# Mutating a nanobody against a Vibrio lipoprotein-related protein

Target, a lipoprotein-related protein from Vibrio: MKRWMSIGLGVMAIGLSGCQSNEMQAMDKGASREQSVISGKVMYRERIALPDTAVLNVKLEDVSLADAPAKVLSEVELPTLGKQVPLAFTLPYDSEQIIDNHRYGLRIKIVDGERLLFINDYHIGVINDPESTDYVEAILKSAK

Starting nanobody (numbered sequentially, not by an antibody scheme): EVQLVESGGGLVQAGGSLRLSCVASGITLDEIQNAWYRQPPGNERDWVATIIGDQTFYADSVKGRFTVSRDNAKNTLYLQMNSLEPEDTATYYCWDLFYEIWGQGTLVTVSS

This is the structural model for those sequences.
Amino acid sequence: MKRWMSIGLGVMAIGLSGCQSNEMQAMDKGASREQSVISGKVMYRERIALPDTAVLNVKLEDVSLADAPAKVLSEVELPTLGKQVPLAFTLPYDSEQIIDNHRYGLRIKIVDGERLLFINDYHIGVINDPESTDYVEAILKSAK
Amino acid sequence: EVQLVESGGGLVQAGGSLRLSCVASGITLDEIQNAWYRQPPGNERDWVATIIGDQTFYADSVKGRFTVSRDNAKNTLYLQMNSLEPEDTATYYCWDLFYEIWGQGTLVTVSS
């Protein structure tokens, strides 16, 4: 029962902005269980078909330290088997490994054996990111 | 045609167990990411468990109580549900990521 009947009354007075009647958002967040999966779609703009043997690789990384290797929290490998972009993915992760003030992102690759075909060339923020928590649509670039 | 058909739902008392089955036709489940989701009455569909190859993953609310497995010989995905609670009452759906298809769902009702 994550949905509540809203009782919309037209008496929203001034001064409530400080309180932010966050009951709707707070109740929604307070009623939600901690999420342990990230979902999304992956595409690229190049007009290049993937080989049947291509594999979509998605990693969840802690990228909080700019001068250190990213820590991988979760990874999936999804064979494409002839499917072309957009490619769906789901990435389970252990929510107990999440640290509140850390920065998390996705590293997304399409590979064929050891050959890198496509990779994200920008930060794809998740979890603690203010724009994206558990769903992303990623656009990759050819790796040349 | 690709189909997923769930079965095994029903009424069970709190503390009891049920085993759900999802039979696939038109696809092979063995290397494909498959999942169970559930939709409690009047609520959104929630993730329950995922199986990818030999790896399994669980939502925190069901970890230790539920087990997802796959029988390749029968092309069937299972969800073993133990220590059921009234909050587990929902329609349970099988999901295939590759074909992006849902089953029709099977209702589980847990009475206290």
């Amino acid at each position: 029962m994550k949905r509540w009947m809203s009782i919309g009354l037209g008496v929203m007075a001034i001064g409530l902005s400080g309180c932010q009647s966050n009951e709707m958002q707070a109740m929604d967040k307070g009623a939600s269980r901690e999420q342990s999966v990230i979902s999304g779609k992956v595409m690229y703009r190049e007009r290049i078909a993937l080989p049947d043997t291509a594999v979509l690789n998605v990693k969840l990384e802690d990228v909080s330290l700019a001068d250190a290797p990213a820590k991988v929290l979760s990874e999936v490998e999804l064979p494409t088997l002839g499917k072309q972009v957009p490619l769906a993915f789901t990435l389970p992760y252990d929510s107990e490994q999440i640290i509140d003030n850390h920065r998390y992102g996705l590293r997304i690759k399409i590979v064929d054996g050891e050959r890198l075909l496509f990779i994200n060339d920008y930060h794809i923020g998740v979890i603690n990111d203010p724009e994206s928590t558990d769903y992303v649509e990623a656009i990759l670039k050819s790796a040349k | 045609e690709v189909q997923l058909v769930e079965s095994g739902g029903g009424l069970v008392q709190a503390g009891g167990s049920l085993r759900l089955s999802c039979v696939a036709s038109g696809i092979t489940l063995d290397e494909i990411q498959n999942a169970w989701y559930r939709q409690p009455p009047g609520n959104e569909r929630d993730w329950v468990a995922t199986i990818i190859g030999d790896q399994t993953f669980y939502a925190d609310s069901v970890k230790g109580r539920f087990t997802v497995s796959r029988d390749n010989a029968k092309n069937t995905l299972y969800l073993q549900m133990n220590s059921l609670e009234p909050e587990d009452t929902a329609t349970y759906y099988c999901w295939d990521l590759f074909y992006e298809i849902w089953g029709q769902g099977t209702l589980v009702t847990v009475s206290s």

All structures and outcomes here were computed rather than measured, so real binding may differ.

## E31->I + Q33->M + F98->L

The model said E31->I + Q33->M + F98->L greatly weakened the interface, and it could not place the mutant reliably. In the starting binder, CDR1 residue Q33 hydrogen-bonded to target T90, including its backbone, while E31 had no steady contact. F98 in CDR3 lay against target L81 and K83, with a backbone hydrogen bond to the latter. Methionine lacks glutamine's polar amide, a plausible cost, although the mutations were not separated.

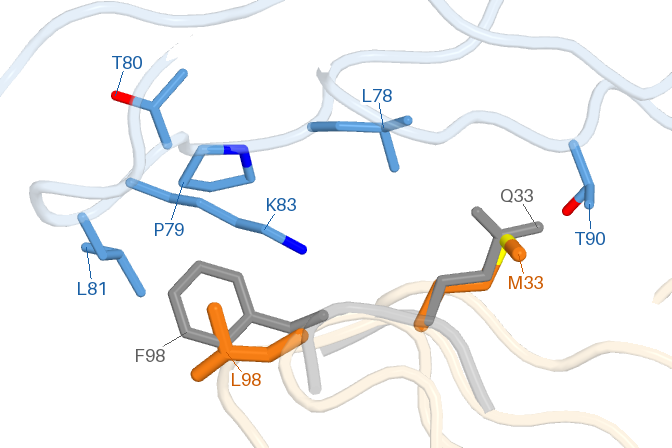
F98->L and Q33->M, overlaid on the earlier pose near target L81, K83 and T90, with old side chains gray, new ones orange and target residues blue. Only one of the repeated predictions is pictured each time, with dashes for its possible hydrogen bonds; a bond that most other predictions lack is treated as absent in the text.

## Q33->T + I52->M + F98->N

Q33->T + I52->M + F98->N rendered the binder far less potent in the prediction, with no dependable pose. Binder I52, in CDR2, had only grazed target V76. The other mutations shortened the side chain reaching target T90 and removed the ring beside target L81, and either could have mattered.

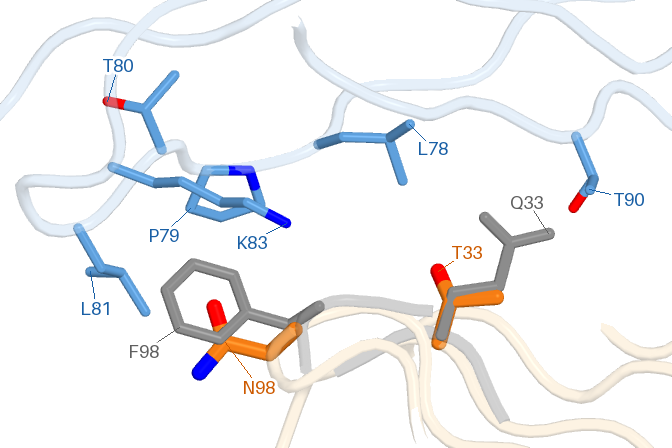
F98->N and Q33->T, overlaid on the earlier pose near target L81, K83 and T90.

## F98->N

Following F98->N, the modelled complex showed severely impaired binding and no settled arrangement. This mutation was therefore damaging by itself. A small polar amide probably could not replace the ring's packing against target L81 and the hydrocarbon stem of target K83.

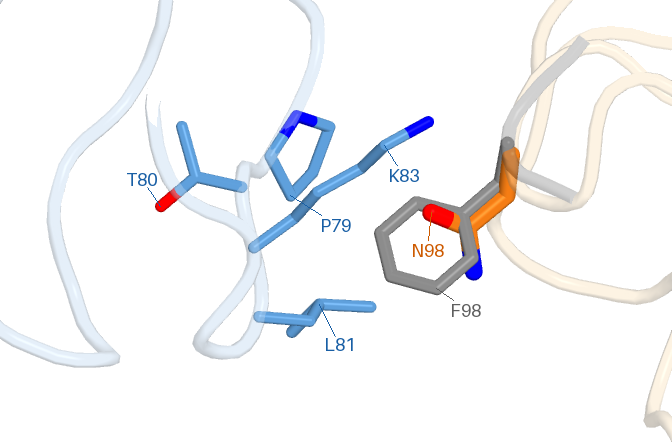
F98->N, overlaid on the earlier pose beside target L81 and K83.

## I52->N + L97->F + F98->Y

For I52->N + L97->F + F98->Y, the predicted call was sharply reduced binding, without a reliable pose. Binder L97, in CDR3, had rested on target L78, A88 and F89. Both CDR3 side chains grew and may have crowded the surface, but position 52 also turned polar, so the cause stayed open.

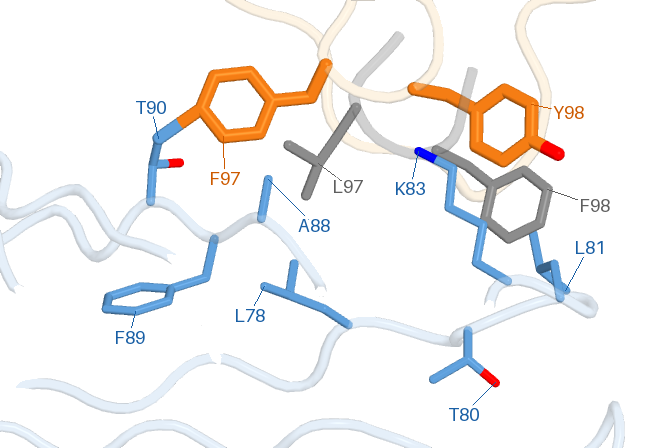
L97->F and F98->Y near target L78, L81, K83, A88 and F89.

## I52->V + L97->T + F98->L

The binder bearing I52->V + L97->T + F98->L outperformed the starting design in the prediction and became the current lead. Binder T97 kept target A88 and F89 but released L78, binder L98 still covered target L81 and K83, and binder V52 brushed target E77 and L78.

The pose shifted. Binder Q33 traded one hydrogen bond to target T90 for packing, keeping the backbone bond, and binder E100 lost its salt bridge to target K83. Three smaller side chains may have fitted better together, though none could be credited alone.

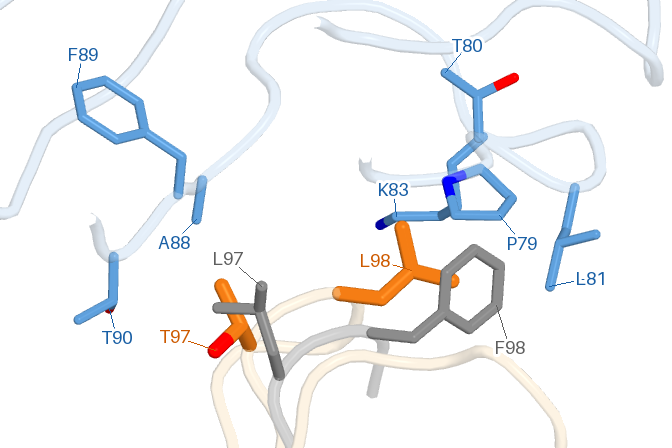
F98->L and L97->T beside target L81, K83, A88 and F89.

## D30->N + T97->R + L98->K

Predicted binding with D30->N + T97->R + L98->K worsened greatly, and no trustworthy pose emerged. Binder D30 had no steady contact to lose. The CDR3 mutations put long, positive side chains where the binder had met nonpolar groups and target K83, so charge burial or repulsion was a likely problem.

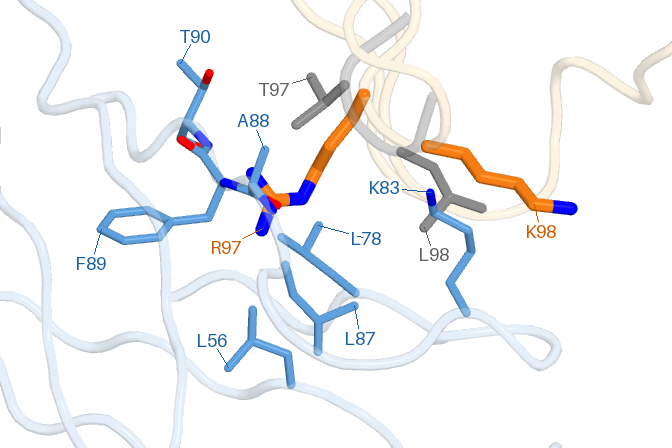
T97->R and L98->K, overlaid on the earlier pose near target K83, A88 and F89.

## Q33->S + Y58->Q + W95->H

The model said Q33->S + Y58->Q + W95->H severely weakened the interface, leaving the placement uncertain. Binder Q33 had packed against target L78 and T90 while bonding to the T90 backbone, a reach that serine probably lacked. Binder W95 had only skimmed target T90 and binder Y58 had no steady partner, but either could have supported the nanobody's own structure.

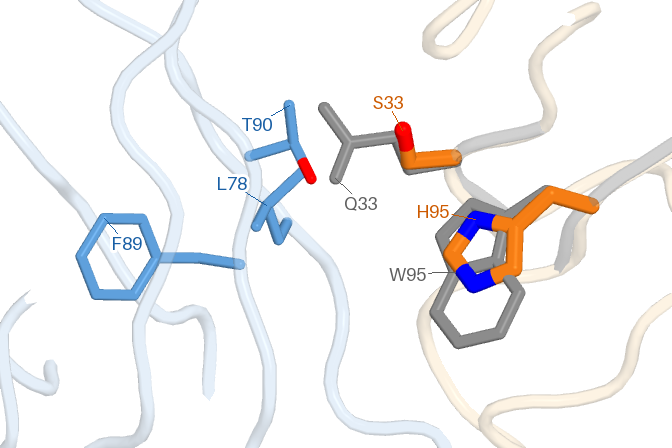
Q33->S and W95->H, overlaid on the earlier pose near target L78, F89 and T90.

## V52->Y

V52->Y rendered the binder far less potent by prediction. Where valine had brushed the target, tyrosine packed against target V76 and E77 and hydrogen-bonded to the E77 backbone. The pose moved and gained contacts elsewhere, including the salt bridge from binder E100 to target K83. However, binder I32 left target L81, and framework W47 left target P92. The large ring seemed to win local contacts by displacing more useful ones.

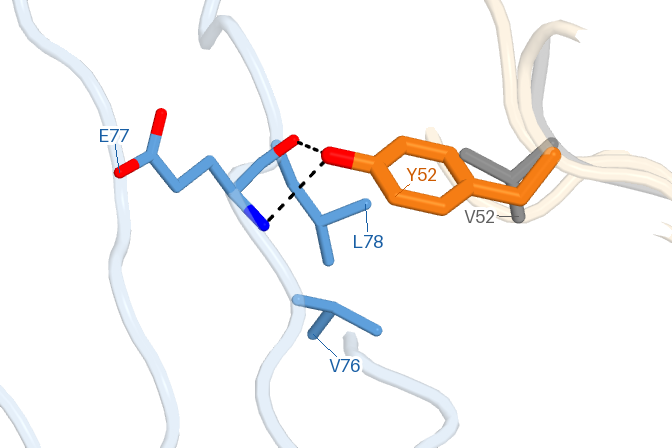
V52->Y beside target V76, E77 and L78, with the old binder laid onto the new pose.

## D30->N + Y58->F + A59->V

Following D30->N + Y58->F + A59->V, the complex showed impaired binding in the model. None of these binder positions had made a steady contact, and N30 still made none. In a shifted pose, the backbone of binder F58 bonded to target Q35, and binder V59 grazed target E34. These contacts did not explain the decline.

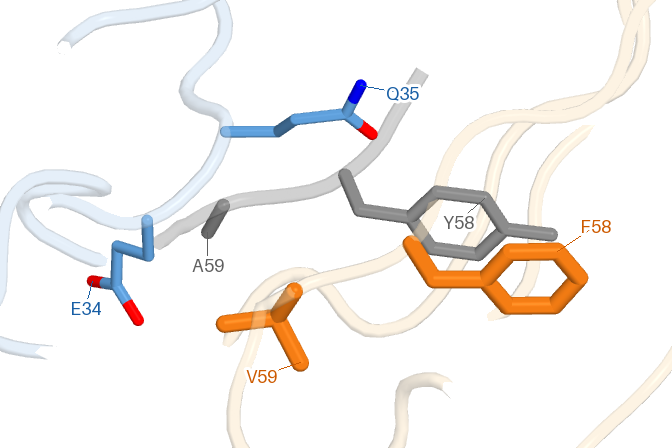
Y58->F and A59->V near target E34 and Q35.

## L29->I + I32->L + Q55->K

For L29->I + I32->L + Q55->K, the predicted call was enhanced binding, and this mutant became the current lead. The pose shifted, and binder K55 in CDR2 hydrogen-bonded to the backbone of target E75, where glutamine had made no steady contact. In CDR1, position 32 loosened its contact with target L81, and position 29 still had no partner. Lysine's reach and charge may have suited this acidic stretch, but its effect was not isolated.

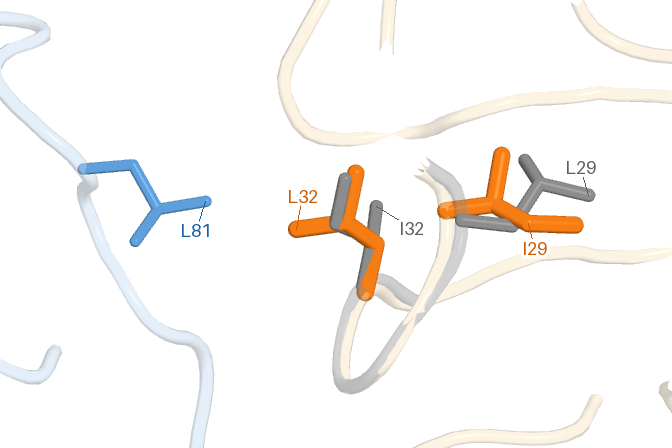
I32->L and L29->I with target L81, the old binder laid onto the new pose.

## L32->I + Q33->V + F57->L

The binder bearing L32->I + Q33->V + F57->L fell far below the current lead in the prediction and could not be placed with confidence. Binder F57, in CDR2, had covered target V76 and P92, and leucine offered less surface. Valine at binder position 33 could not make a side-chain hydrogen bond to target T90. Both seemed likelier causes than restoring binder I32, which earlier leads had carried.

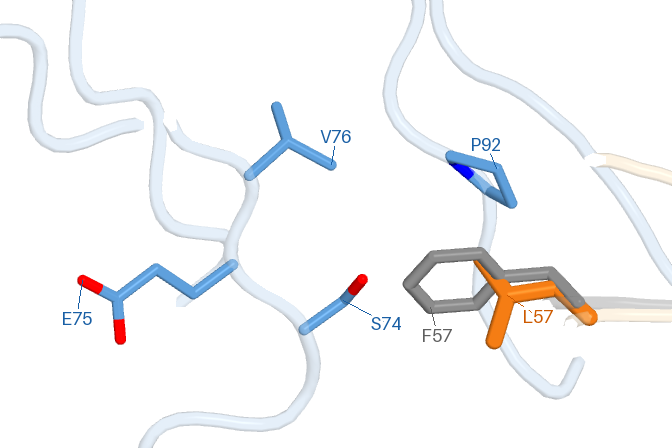
F57->L, overlaid on the earlier pose near target V76 and P92.

## Y58->G + L98->M + Y99->N

Computed binding with Y58->G + L98->M + Y99->N worsened greatly. As the pose shifted, binder position 98 kept target K83 but exchanged T80 and L81 for L78 and L87. Binder N99 hydrogen-bonded to target K83 where tyrosine had packed, and binder G58 made a backbone bond to target Q35, which tyrosine had grazed. The new bonds apparently did not repay the lost packing or glycine's added flexibility.

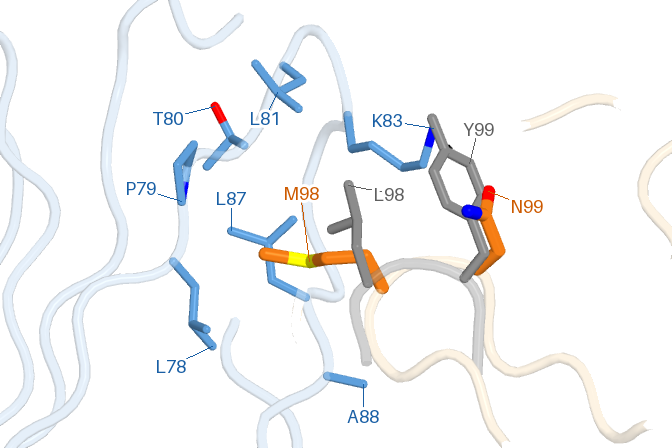
L98->M and Y99->N near target L78, L81, K83 and L87.

## E31->L + V52->I + L98->Q

The model said E31->L + V52->I + L98->Q greatly weakened the interface, and it found no convincing pose. Binder E31 had lightly touched target P79, and binder V52 had rested on target V76. Glutamine at binder position 98 put a polar amide near target L81, echoing F98->N, although the other mutations may have contributed.

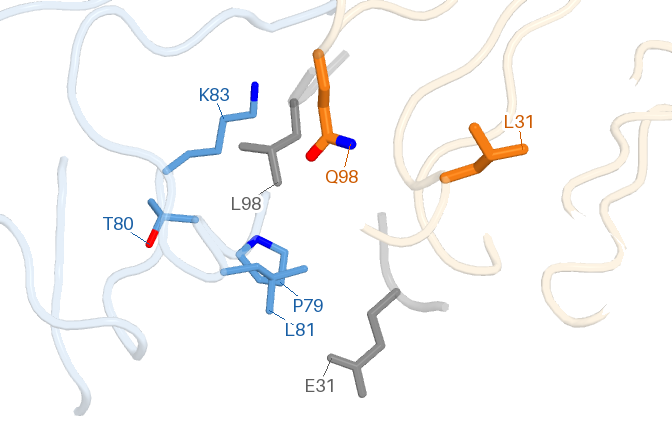
L98->Q and E31->L near target P79, T80, L81 and K83.

## T50->I

T50->I rendered the binder neither more nor less potent in the prediction, and it was not kept. Both residues at this CDR2 position packed against target P92, suggesting that the hydroxyl was dispensable. The pose shifted and binder W47 lost its contact with that proline, perhaps cancelling any benefit of the more nonpolar side chain.

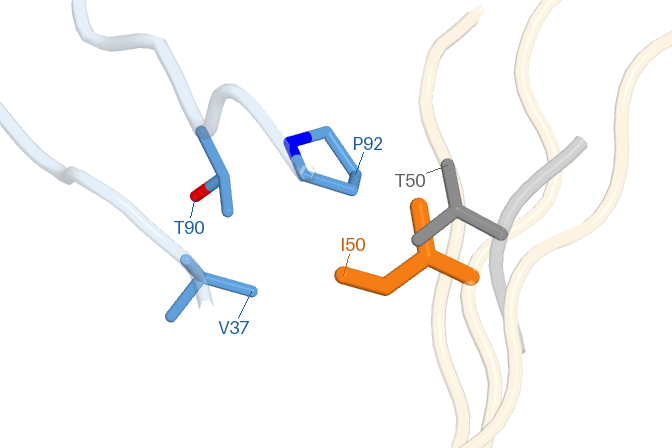
T50->I near target V37, T90 and P92.

## L32->A + T50->N + L98->S

Following L32->A + T50->N + L98->S, the modelled complex showed badly impaired binding and no reliable pose. Binder L32 and L98 had both touched target L81, and binder T50 had lain against target P92. Smaller or more polar replacements probably stripped packing from both patches.

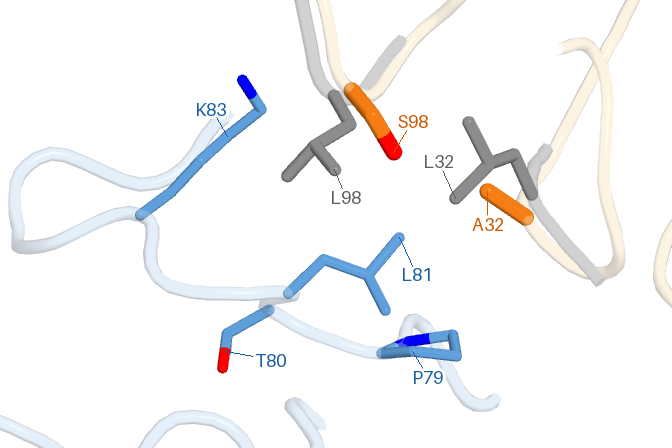
L98->S and L32->A near target T80, L81 and K83.

## Q33->I

For Q33->I, the predicted call was drastically reduced binding, with the pose left uncertain. Isoleucine could in principle pack against target L78 and T90, but its side chain could not bond to the T90 backbone as glutamine had. This single mutation suggested that binder position 33 needed a polar tip, an unbranched stem, or both.

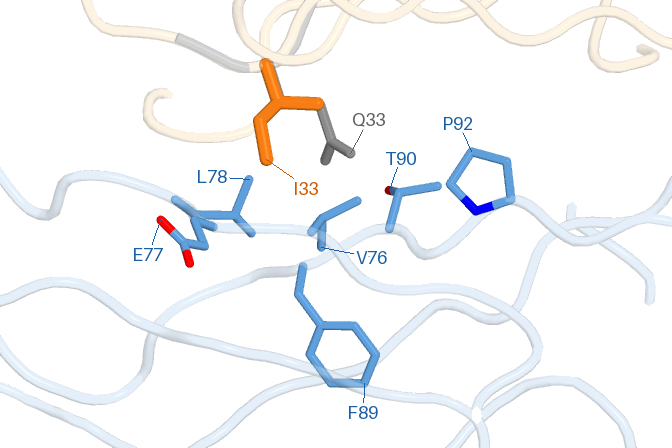
Q33->I, overlaid on the earlier pose near target L78 and T90.

## Q33->E

The binder bearing Q33->E outperformed the current lead in the prediction and replaced it. Glutamate kept the packing against target L78 and T90 and the backbone bond, and it added another hydrogen bond to T90. Its carboxylate, a good acceptor with glutamine's reach, probably suited this threonine. In the adjusted pose, binder L32 packed against target P79, while framework N43 and D60 bonded to target R33 and S95, respectively.

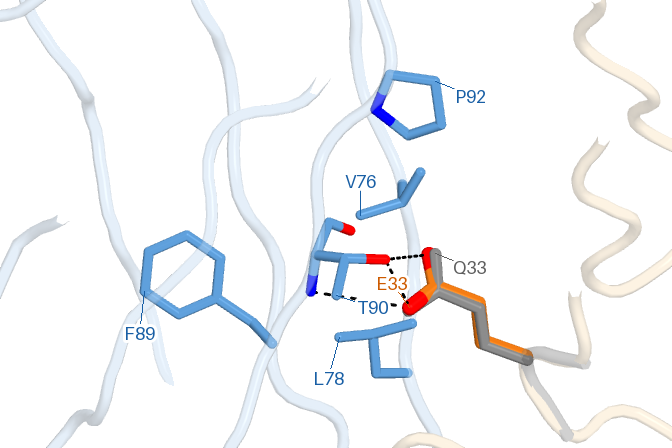
Q33->E beside target L78, F89 and T90.

## E31->I + E33->M + N34->L

Predicted binding with E31->I + E33->M + N34->L worsened greatly. Binder M33 packed against target V76, L78 and T90 but lost the hydrogen bonds. Binder I31 settled against target P79 and L81, while binder position 34 still had no steady contact. The shifted pose added CDR3 contacts but broke those of binder L32, N43 and V52 with target P79, R33 and V76, respectively. Extra nonpolar contact seemingly could not replace the bonds to target T90.

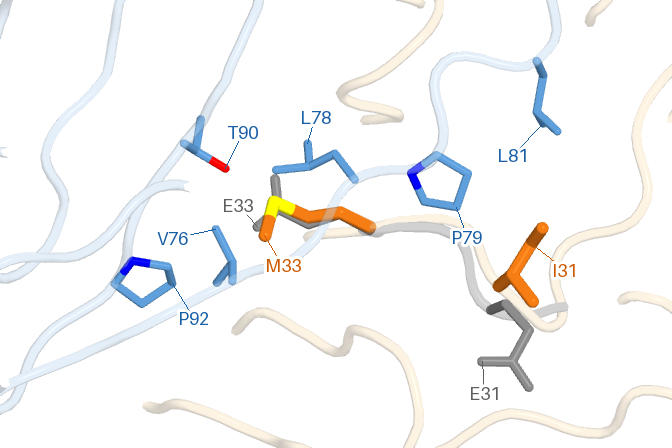
E33->M and E31->I near target L78, P79, L81 and T90, with the old binder laid onto the new pose.

## What the predictions favored

The best design carried L29->I + I32->L + Q33->E + I52->V + Q55->K + L97->T + F98->L. It was predicted to bind far better than the start, with a confidently modelled interface.

Final sequence: EVQLVESGGGLVQAGGSLRLSCVASGITIDELENAWYRQPPGNERDWVATIVGDKTFYADSVKGRFTVSRDNAKNTLYLQMNSLEPEDTATYYCWDTLYEIWGQGTLVTVSS

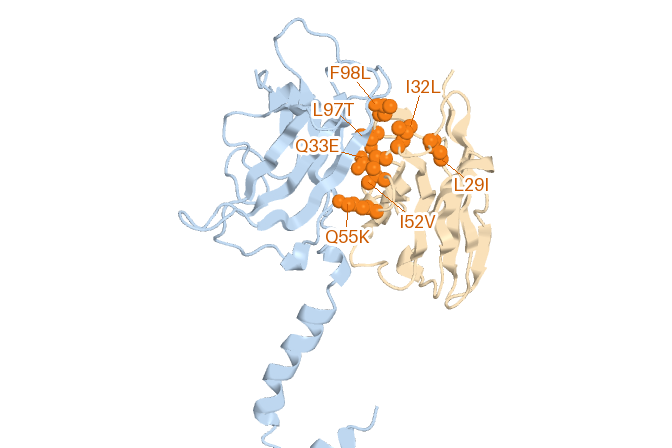
The whole final complex, with the target pale blue, the binder pale orange and side chains that differ from the start as orange spheres.

The predictions favored a long hydrogen-bond acceptor at binder position 33, facing target T90, with glutamate ahead of glutamine. At binder position 98, they favored leucine or phenylalanine against target L81 and K83. Compact binder T97 on target A88 and F89, binder V52 on target V76, and binder K55 beside target E75 accompanied gains, although each arrived with other mutations.

Around these, the best design covered target P92 with binder W47, T50 and F57, laid binder L32 and Y99 against target P79 and K83, respectively, and paired binder E100 with target K41. The predictions argued against short or nonpolar side chains at binder position 33, small polar ones at 98 and a bulky ring at 52, and less directly against positive charges at 97 and 98. New contacts did not guarantee a predicted gain, especially when established ones were lost.